# Designing a nanobody against a DUF1840 protein

The target is a DUF1840 domain-containing protein from Pseudomonadota, or possibly one domain of it.

Target sequence: MMIVFRSEVGPDIMMFDEVAQHMMELMAKEKAGRGVVTVEQLPEAIARLKAAVAADRALHSESQSGDDGENQAPRVGTAQRALPLIELLEISLARQKPVLWGV

Starting nanobody, numbered sequentially rather than by an antibody scheme: QVQLQESGGGLVQAGGSLRLSCAASGRTISTYSMGWFRQAPGKEREFVAAIDGDSGSTNYADSVKGRFTISRDNAKNTVYLQMNSLKPEDTAVYYCAATYTGVFNPGSGYWGQGTQVTVSS

The two are predicted to dock like this:
Amino acid sequence: MMIVFRSEVGPDIMMFDEVAQHMMELMAKEKAGRGVVTVEQLPEAIARLKAAVAADRALHSESQSGDDGENQAPRVGTAQRALPLIELLEISLARQKPVLWGV
Amino acid sequence: QVQLQESGGGLVQAGGSLRLSCAASGRTISTYSMGWFRQAPGKEREFVAAIDGDSGSTNYADSVKGRFTISRDNAKNTVYLQMNSLKPEDTAVYYCAATYTGVFNPGSGYWGQGTQVTVSS
Repeated sequence: MMIVFRSEVGPDIMMFDEVAQHMMELMAKEKAGRGVVTVEQLPEAIARLKAAVAADRALHSESQSGDDGENQAPRVGTAQRALPLIELLEISLARQKPVLWGV
Repeated sequence: QVQLQESGGGLVQAGGSLRLSCAASGRTISTYSMGWFRQAPGKEREFVAAIDGDSGSTNYADSVKGRFTISRDNAKNTVYLQMNSLKPEDTAVYYCAATYTGVFNPGSGYWGQGTQVTVSS
């Protein structure tokens, strides 16, 4: 199932259910097919997602001794998954609009 | 780095079938999650179907479940959308998309140019 995060003032961000639920958990939201980040909740949601991105990057900086040459596969981290949602939340905060999914 | 090209669209009568293809180049898509989206004039781009790169699990929009089937042929680096029991409401430009993050972002990412599907009554 795909989850679509929507705002009146930014592009839709679409995620697989598992990825979306992880984002919901990081934002301290119930992992559900319907929900909202209210305007009042946007600053904390943004801060939580940014903290998770920073923690993930710090945790994996010590494992970058991949000297196995040119065959390194791209690593999928929290930043690649969360940054589009962070941008939607930031635009929404600036314009004082909530972010919703499942509606 | 990934180029996607859709094909197989066209005009079909209601109740008919079409098979869309999405050929990828630049990188092997076997580790990517792949999706089909569609956009009718004046409407938002709508999720249709997706297949996960690692597990092969599939996901469908409720409006197409039971009628559409996504599949992948890694040897041909191609993903397909089999569309059966077509309805006029399925008329749209169909887009193929690729992600290795599990996030499809309409404003960025790897998207094809689209192929028109028109279902006449």

All structures and outcomes here are computed predictions, not laboratory measurements.

## 1. G102P

Does G102P, in the binder's CDR3, gain or lose affinity compared with the starting design, our first template?

Result: It is predicted to lose affinity. G102 forms a backbone hydrogen bond with target F16, on a strand, whereas the proline design cannot be placed reliably. Proline lacks an amide hydrogen and restricts the backbone, which may disrupt that pairing.

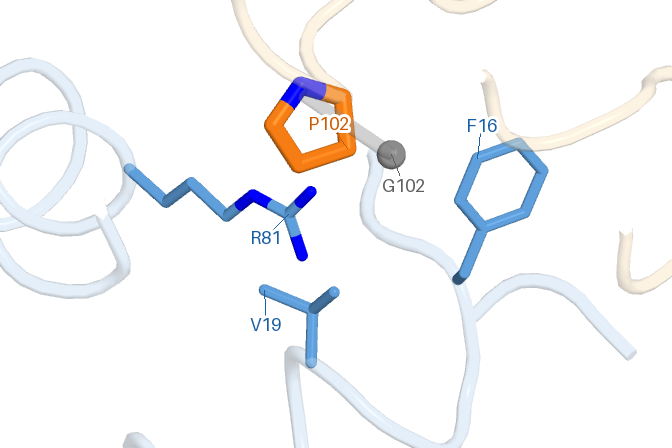
G102P near target F16, V19 and R81, with the old side chain gray, the new one orange and target residues blue. Throughout, dashed lines are the polar contacts of just the one model drawn; the discussion ignores those that don't recur across predictions.

## 2. G102R

Would G102R compromise the binder's hold on the target?

Result: Unlikely; the predicted hold tightens. Arginine keeps the backbone bond to target F16, lies against F16 and V19, and forms a salt bridge with E18. Binder N105 also gains contact with target I13. Arginine's long stem and positive tip seem to suit a greasy patch with an acid beside it. This design becomes the template.

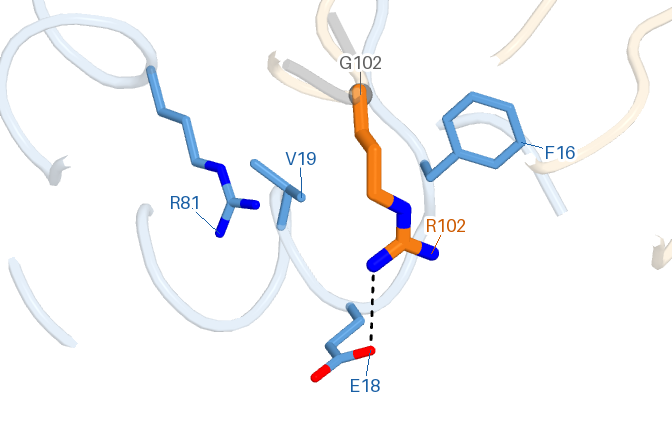
G102R with target F16, E18, V19 and R81.

## 3. R27N

Does R27N, in CDR1, make the binder hold on more tightly?

Result: Seemingly not; its predicted grip stays similar. R27 hydrogen-bonds to the backbone of target Q72 and touches P74, while asparagine makes no lasting contact. Binder Y100 gains a hydrogen bond to target Q80, so the lost contacts may be either minor or offset. The template stays.

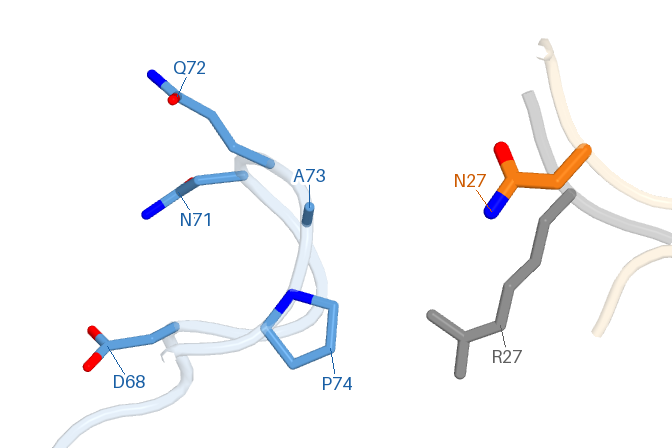
R27N with target D68, N71, Q72, A73 and P74.

## 4. F104M

Does F104M, in CDR3, gain or lose affinity?

Result: It loses a great deal of predicted affinity and is not kept. F104 rests against target M2 and F16 while its backbone pairs with M14. With methionine, no dependable complex emerges. Hydrophobicity alone appears insufficient, and the flat ring's shape probably matters.

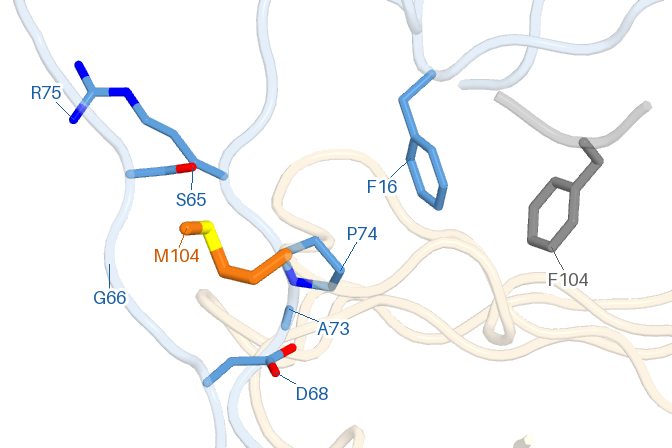
F104M overlaid on the template's pose, with target F16, S65, G66, D68, A73, P74 and R75.

## 5. V103F

Would V103F, in CDR3, compromise the hold?

Result: Yes, severely, according to the prediction. V103 nestles against target M15 and R81, where a strand meets a helix. The phenylalanine design has no convincing placement, perhaps because the ring is too large for this space. Valine stays.

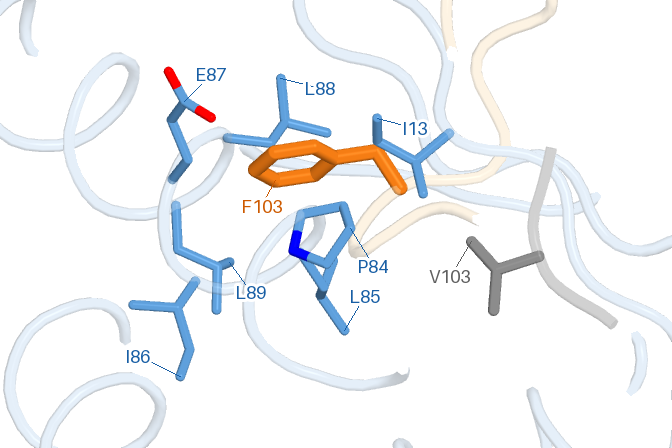
V103F overlaid on the template's pose, with target I13, P84, L85, I86, E87, L88 and L89.

## 6. P106R

Does P106R, in CDR3, give a tighter grip?

Result: Seemingly not; the modelled grip is about the same. Proline only grazes target D12, and arginine merely brushes P11 and D12. No salt bridge forms, despite the nearby acid. The template is unchanged.

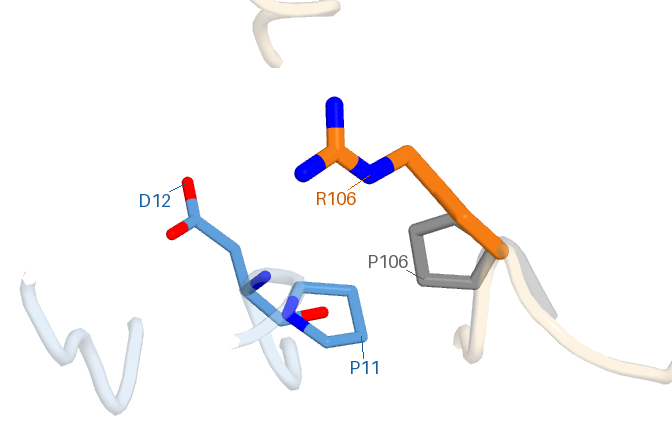
P106R with target P11 and D12.

## 7. T101N

Does T101N, in CDR3, gain or lose affinity?

Result: It is expected to lose affinity and is set aside. T101 touches target V76 and Q80, and its backbone hydrogen-bonds to R81. Asparagine keeps that bond, touches V76 and R81, and adds a hydrogen bond to Q80's backbone, while binder N105 loses contact with target I13. The contacts do not clearly explain the decline, though a more polar, unbranched replacement for threonine may suit V76 less well.

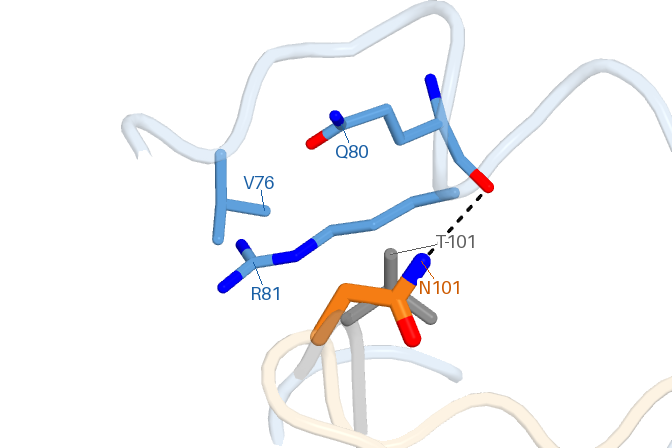
T101N with target V76, Q80 and R81.

## 8. P106M

Would P106M compromise the hold?

Result: Unlikely; the predicted hold tightens greatly. Where proline only skims target D12, methionine forms a backbone hydrogen bond with it and lies against D12 and M14. Elsewhere, binder N105 loses contact with target P84, and binder R102 nears the like-charged target R81.

Replacing proline frees an amide hydrogen, but arginine offers one too without benefit, so methionine's flexible, nonpolar side chain probably helps seat the backbone. This design becomes the template.

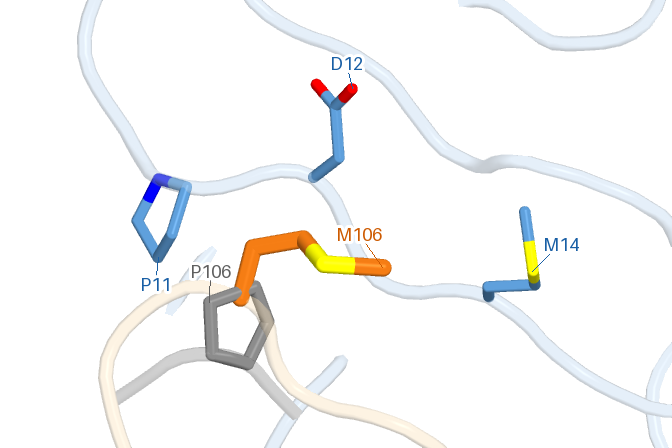
P106M with target P11, D12 and M14.

## 9. D52N, Y100P and T101I

Does combining D52N in CDR2 with Y100P and T101I in CDR3 give a tighter grip?

Result: Seemingly yes; predicted binding improves. Binder D52 touches target F16 but sits near the like-charged E18. Asparagine keeps the F16 contact and hydrogen-bonds to E18, plausibly relieving repulsion. Y100 lies against target P74 and V76, whereas proline only grazes V76. Isoleucine at 101 preserves threonine's contacts with target V76 and Q80 and its backbone bond to R81, and now also leans against R81.

No mutation can be credited individually. All three enter the template.

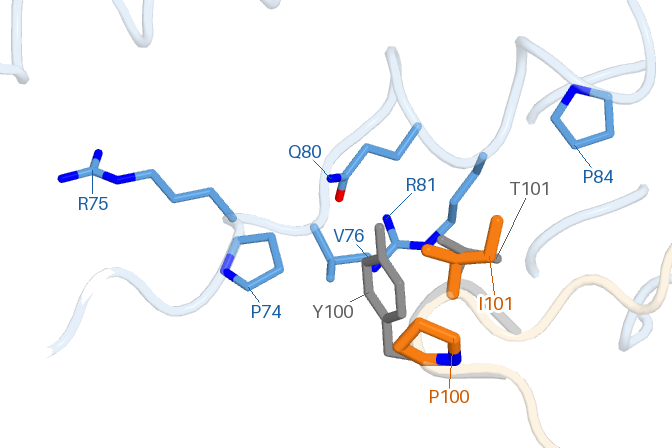
T101I and Y100P with target P74, R75, V76, Q80, R81 and P84.

## 10. V103S

Does V103S gain or lose affinity?

Result: Predicted affinity falls sharply, so valine remains. V103 now touches target M15, R81 and P84, while the serine design finds no reliable position. Serine is probably too small and polar to fill this site. Together with V103F, this suggests a need for a closely fitted hydrophobic group.

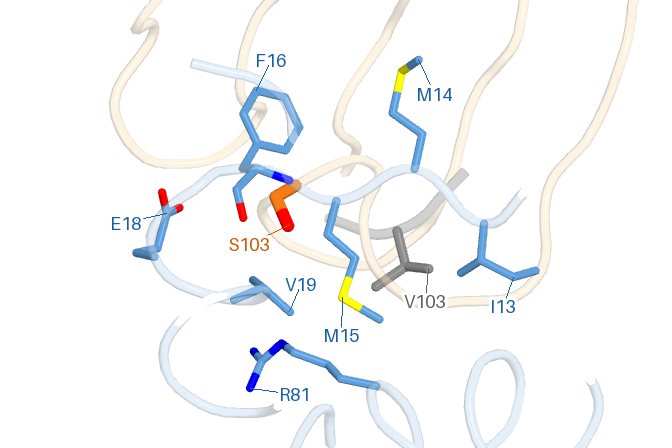
V103S overlaid on the template's pose, with target I13, M14, M15, F16, E18, V19 and R81.

## 11. I51G

Would I51G, in CDR2, compromise the hold?

Result: Unlikely; the computed hold stays about the same. Isoleucine and glycine alike make only glancing contact with target F16, so this side chain seems to contribute little to the interface. The template keeps isoleucine.

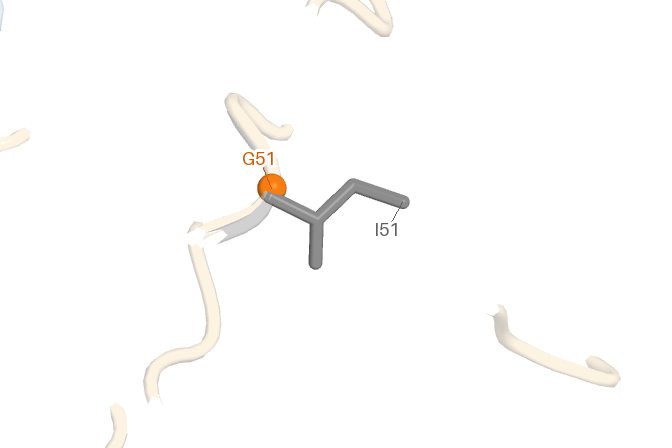
I51G, with no target residue close enough to be drawn.

## 12. F104Y

Does F104Y give a tighter grip?

Result: Seemingly not; the predicted grip loosens drastically. Phenylalanine sits against target M2 and F16 and pairs with M14's backbone, but the tyrosine design cannot be positioned with confidence. The added hydroxyl may be too bulky or polar for these greasy neighbors. As with methionine, a close substitute appears insufficient, and F104 stays.

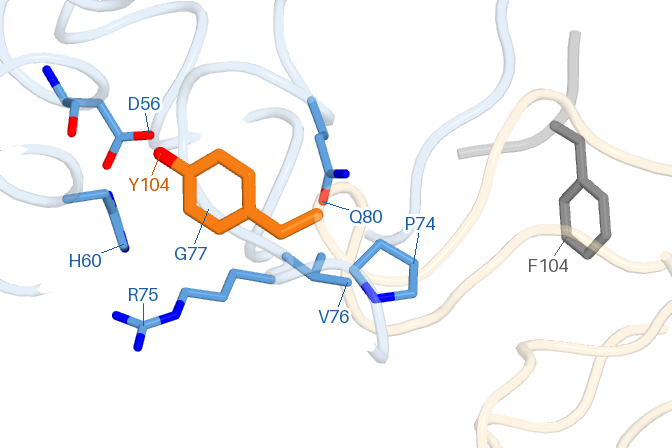
F104Y overlaid on the template's pose, with target D56, H60, P74, R75, V76, G77 and Q80.

## 13. R102G

Does R102G, restoring the original residue, gain or lose affinity?

Result: It loses predicted affinity. Arginine's salt bridge with target E18, backbone bond with F16 and close contact with F16 and V19 give way to light touches on M14, M15, F16 and V19. Neither escaping the positive charge of target R81 nor a new salt bridge from binder D54 to R81 appears to compensate. Arginine is retained.

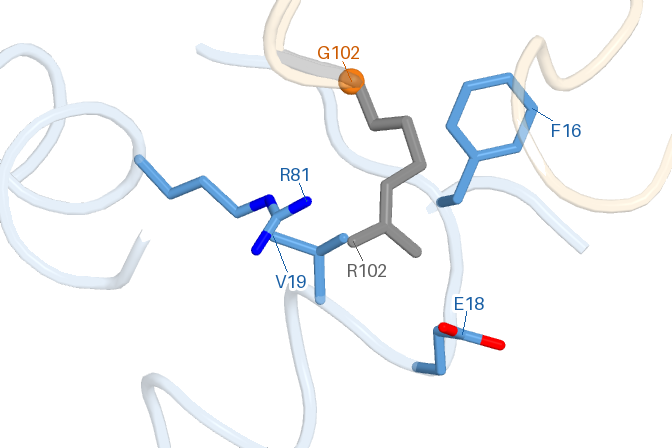
R102G with target F16, E18, V19 and R81.

## 14. R102V

Would R102V compromise the hold?

Result: Yes, the modelled hold weakens greatly. Valine touches target F16, V19 and R81 but lacks arginine's E18 salt bridge and F16 backbone bond. Binder I101 loses its bond and contact with R81 and gains contact with target P84, while binder D54 bridges to R81. Valine fares worse than glycine, perhaps because branching close to the backbone displaces the loop. The template stands.

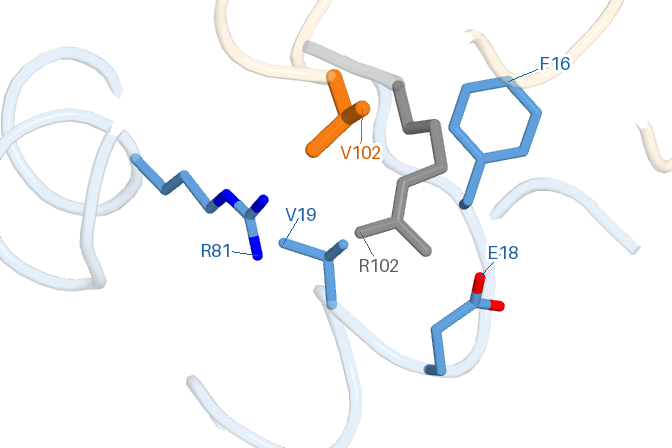
R102V with target F16, E18, V19 and R81.

## 15. G107Y

Does G107Y, in CDR3, give a tighter grip?

Result: Seemingly not; its predicted grip is far looser. G107 only brushes target P11, yet the tyrosine design yields no trustworthy complex. That faint contact does not explain the loss, though the loop may need glycine's small size or flexibility. Glycine stays.

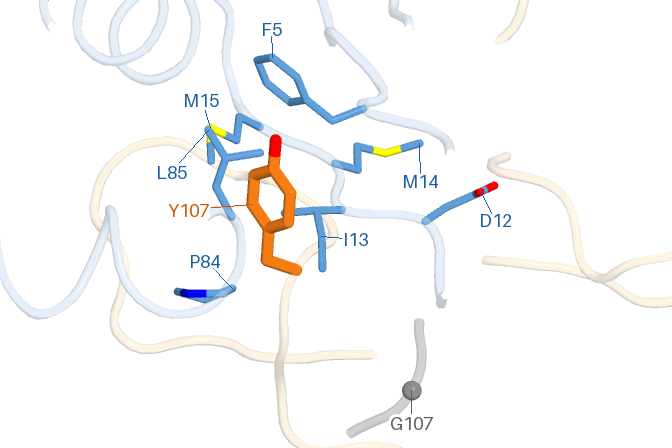
G107Y overlaid on the template's pose, with target F5, D12, I13, M14, M15, P84 and L85.

## 16. M106A

Does M106A gain or lose affinity?

Result: It is predicted to lose much of its affinity and is dropped. M106 lies against target D12 and pairs with its backbone, while the alanine design has no reliable placement. Alanine could make the same backbone bond, which again suggests that methionine's side chain matters. Why the earlier proline and arginine designs can be placed, but this one cannot, is unclear.

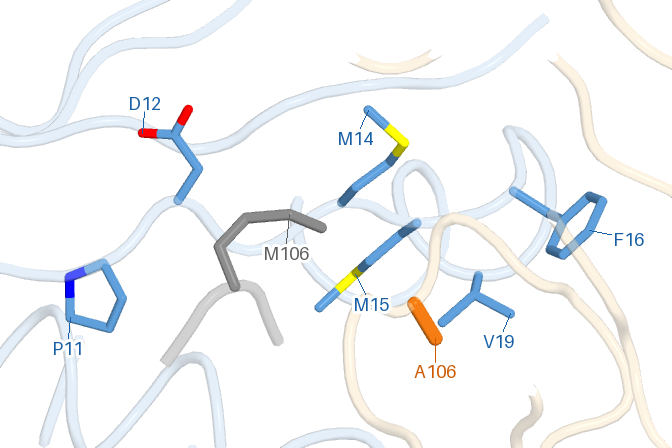
M106A overlaid on the template's pose, with target P11, D12, M14, M15, F16 and V19.

## 17. R27N, N59K and V103I

Would R27N in CDR1, N59K in CDR2 and V103I in CDR3 together compromise the hold?

Result: Yes, the predicted hold is much weaker. R27N gives up a faint touch on target P74. N59 touches target M1 and M2 and hydrogen-bonds to M1's backbone, whereas lysine touches M1 and F16 without that bond. Isoleucine at 103 keeps valine's contacts with target M15 and R81 but trades P84 for V19. Binder M106 gains contact with target M14, but binder I101 loses packing against target R81, and binder F104 against target F16.

R27N alone made little difference in an earlier template, so suspicion falls on the other two, which cannot be separated. None is kept.

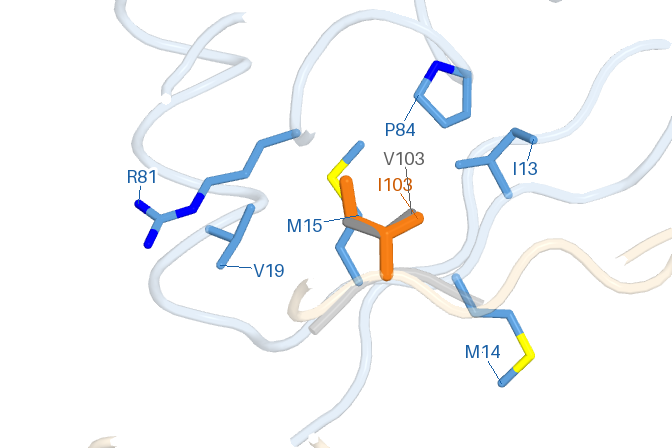
V103I with target I13, M14, M15, V19, R81 and P84.

## What this target wants from a binder

The best design is design 9, carrying D52N, Y100P, T101I, G102R and P106M. It is predicted to bind far better than the start, with a confidently modelled interface.

Final sequence: QVQLQESGGGLVQAGGSLRLSCAASGRTISTYSMGWFRQAPGKEREFVAAINGDSGSTNYADSVKGRFTISRDNAKNTVYLQMNSLKPEDTAVYYCAATPIRVFNMGSGYWGQGTQVTVSS

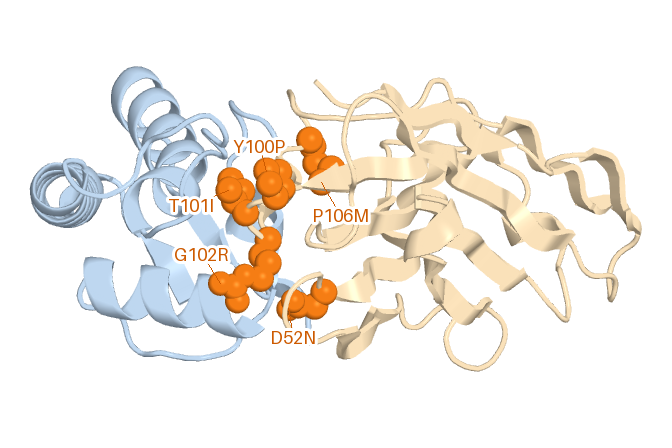
The final complex, with the target pale blue, the binder pale orange and side chains that differ from the start as orange spheres.

The predictions favor a CDR3 that runs along the target's strand, with binder residues 102, 104 and 106 pairing through their backbones with target F16, M14 and D12. They favor arginine at 102 to reach target E18, a compact valine at 103 against M15, R81 and P84, phenylalanine at 104 against M2 and F16, methionine at 106, and glycine at 107.

Around this core, binder F37, F47, S33 and A50 cover the target's hydrophobic M2, M14 and F16, and binder N59 bonds to target M1. A neutral asparagine at 52 beside target E18 and a hydrophobic isoleucine at 101 beside V76 are favored only in combination with Y100P. Binder positions 27 and 51 appear tolerant.

The predictions disfavor proline, glycine or valine at 102, asparagine at 101, a much larger or a small polar residue at 103, even close substitutes at 104, alanine at 106, tyrosine at 107, and the combination containing N59K and V103I.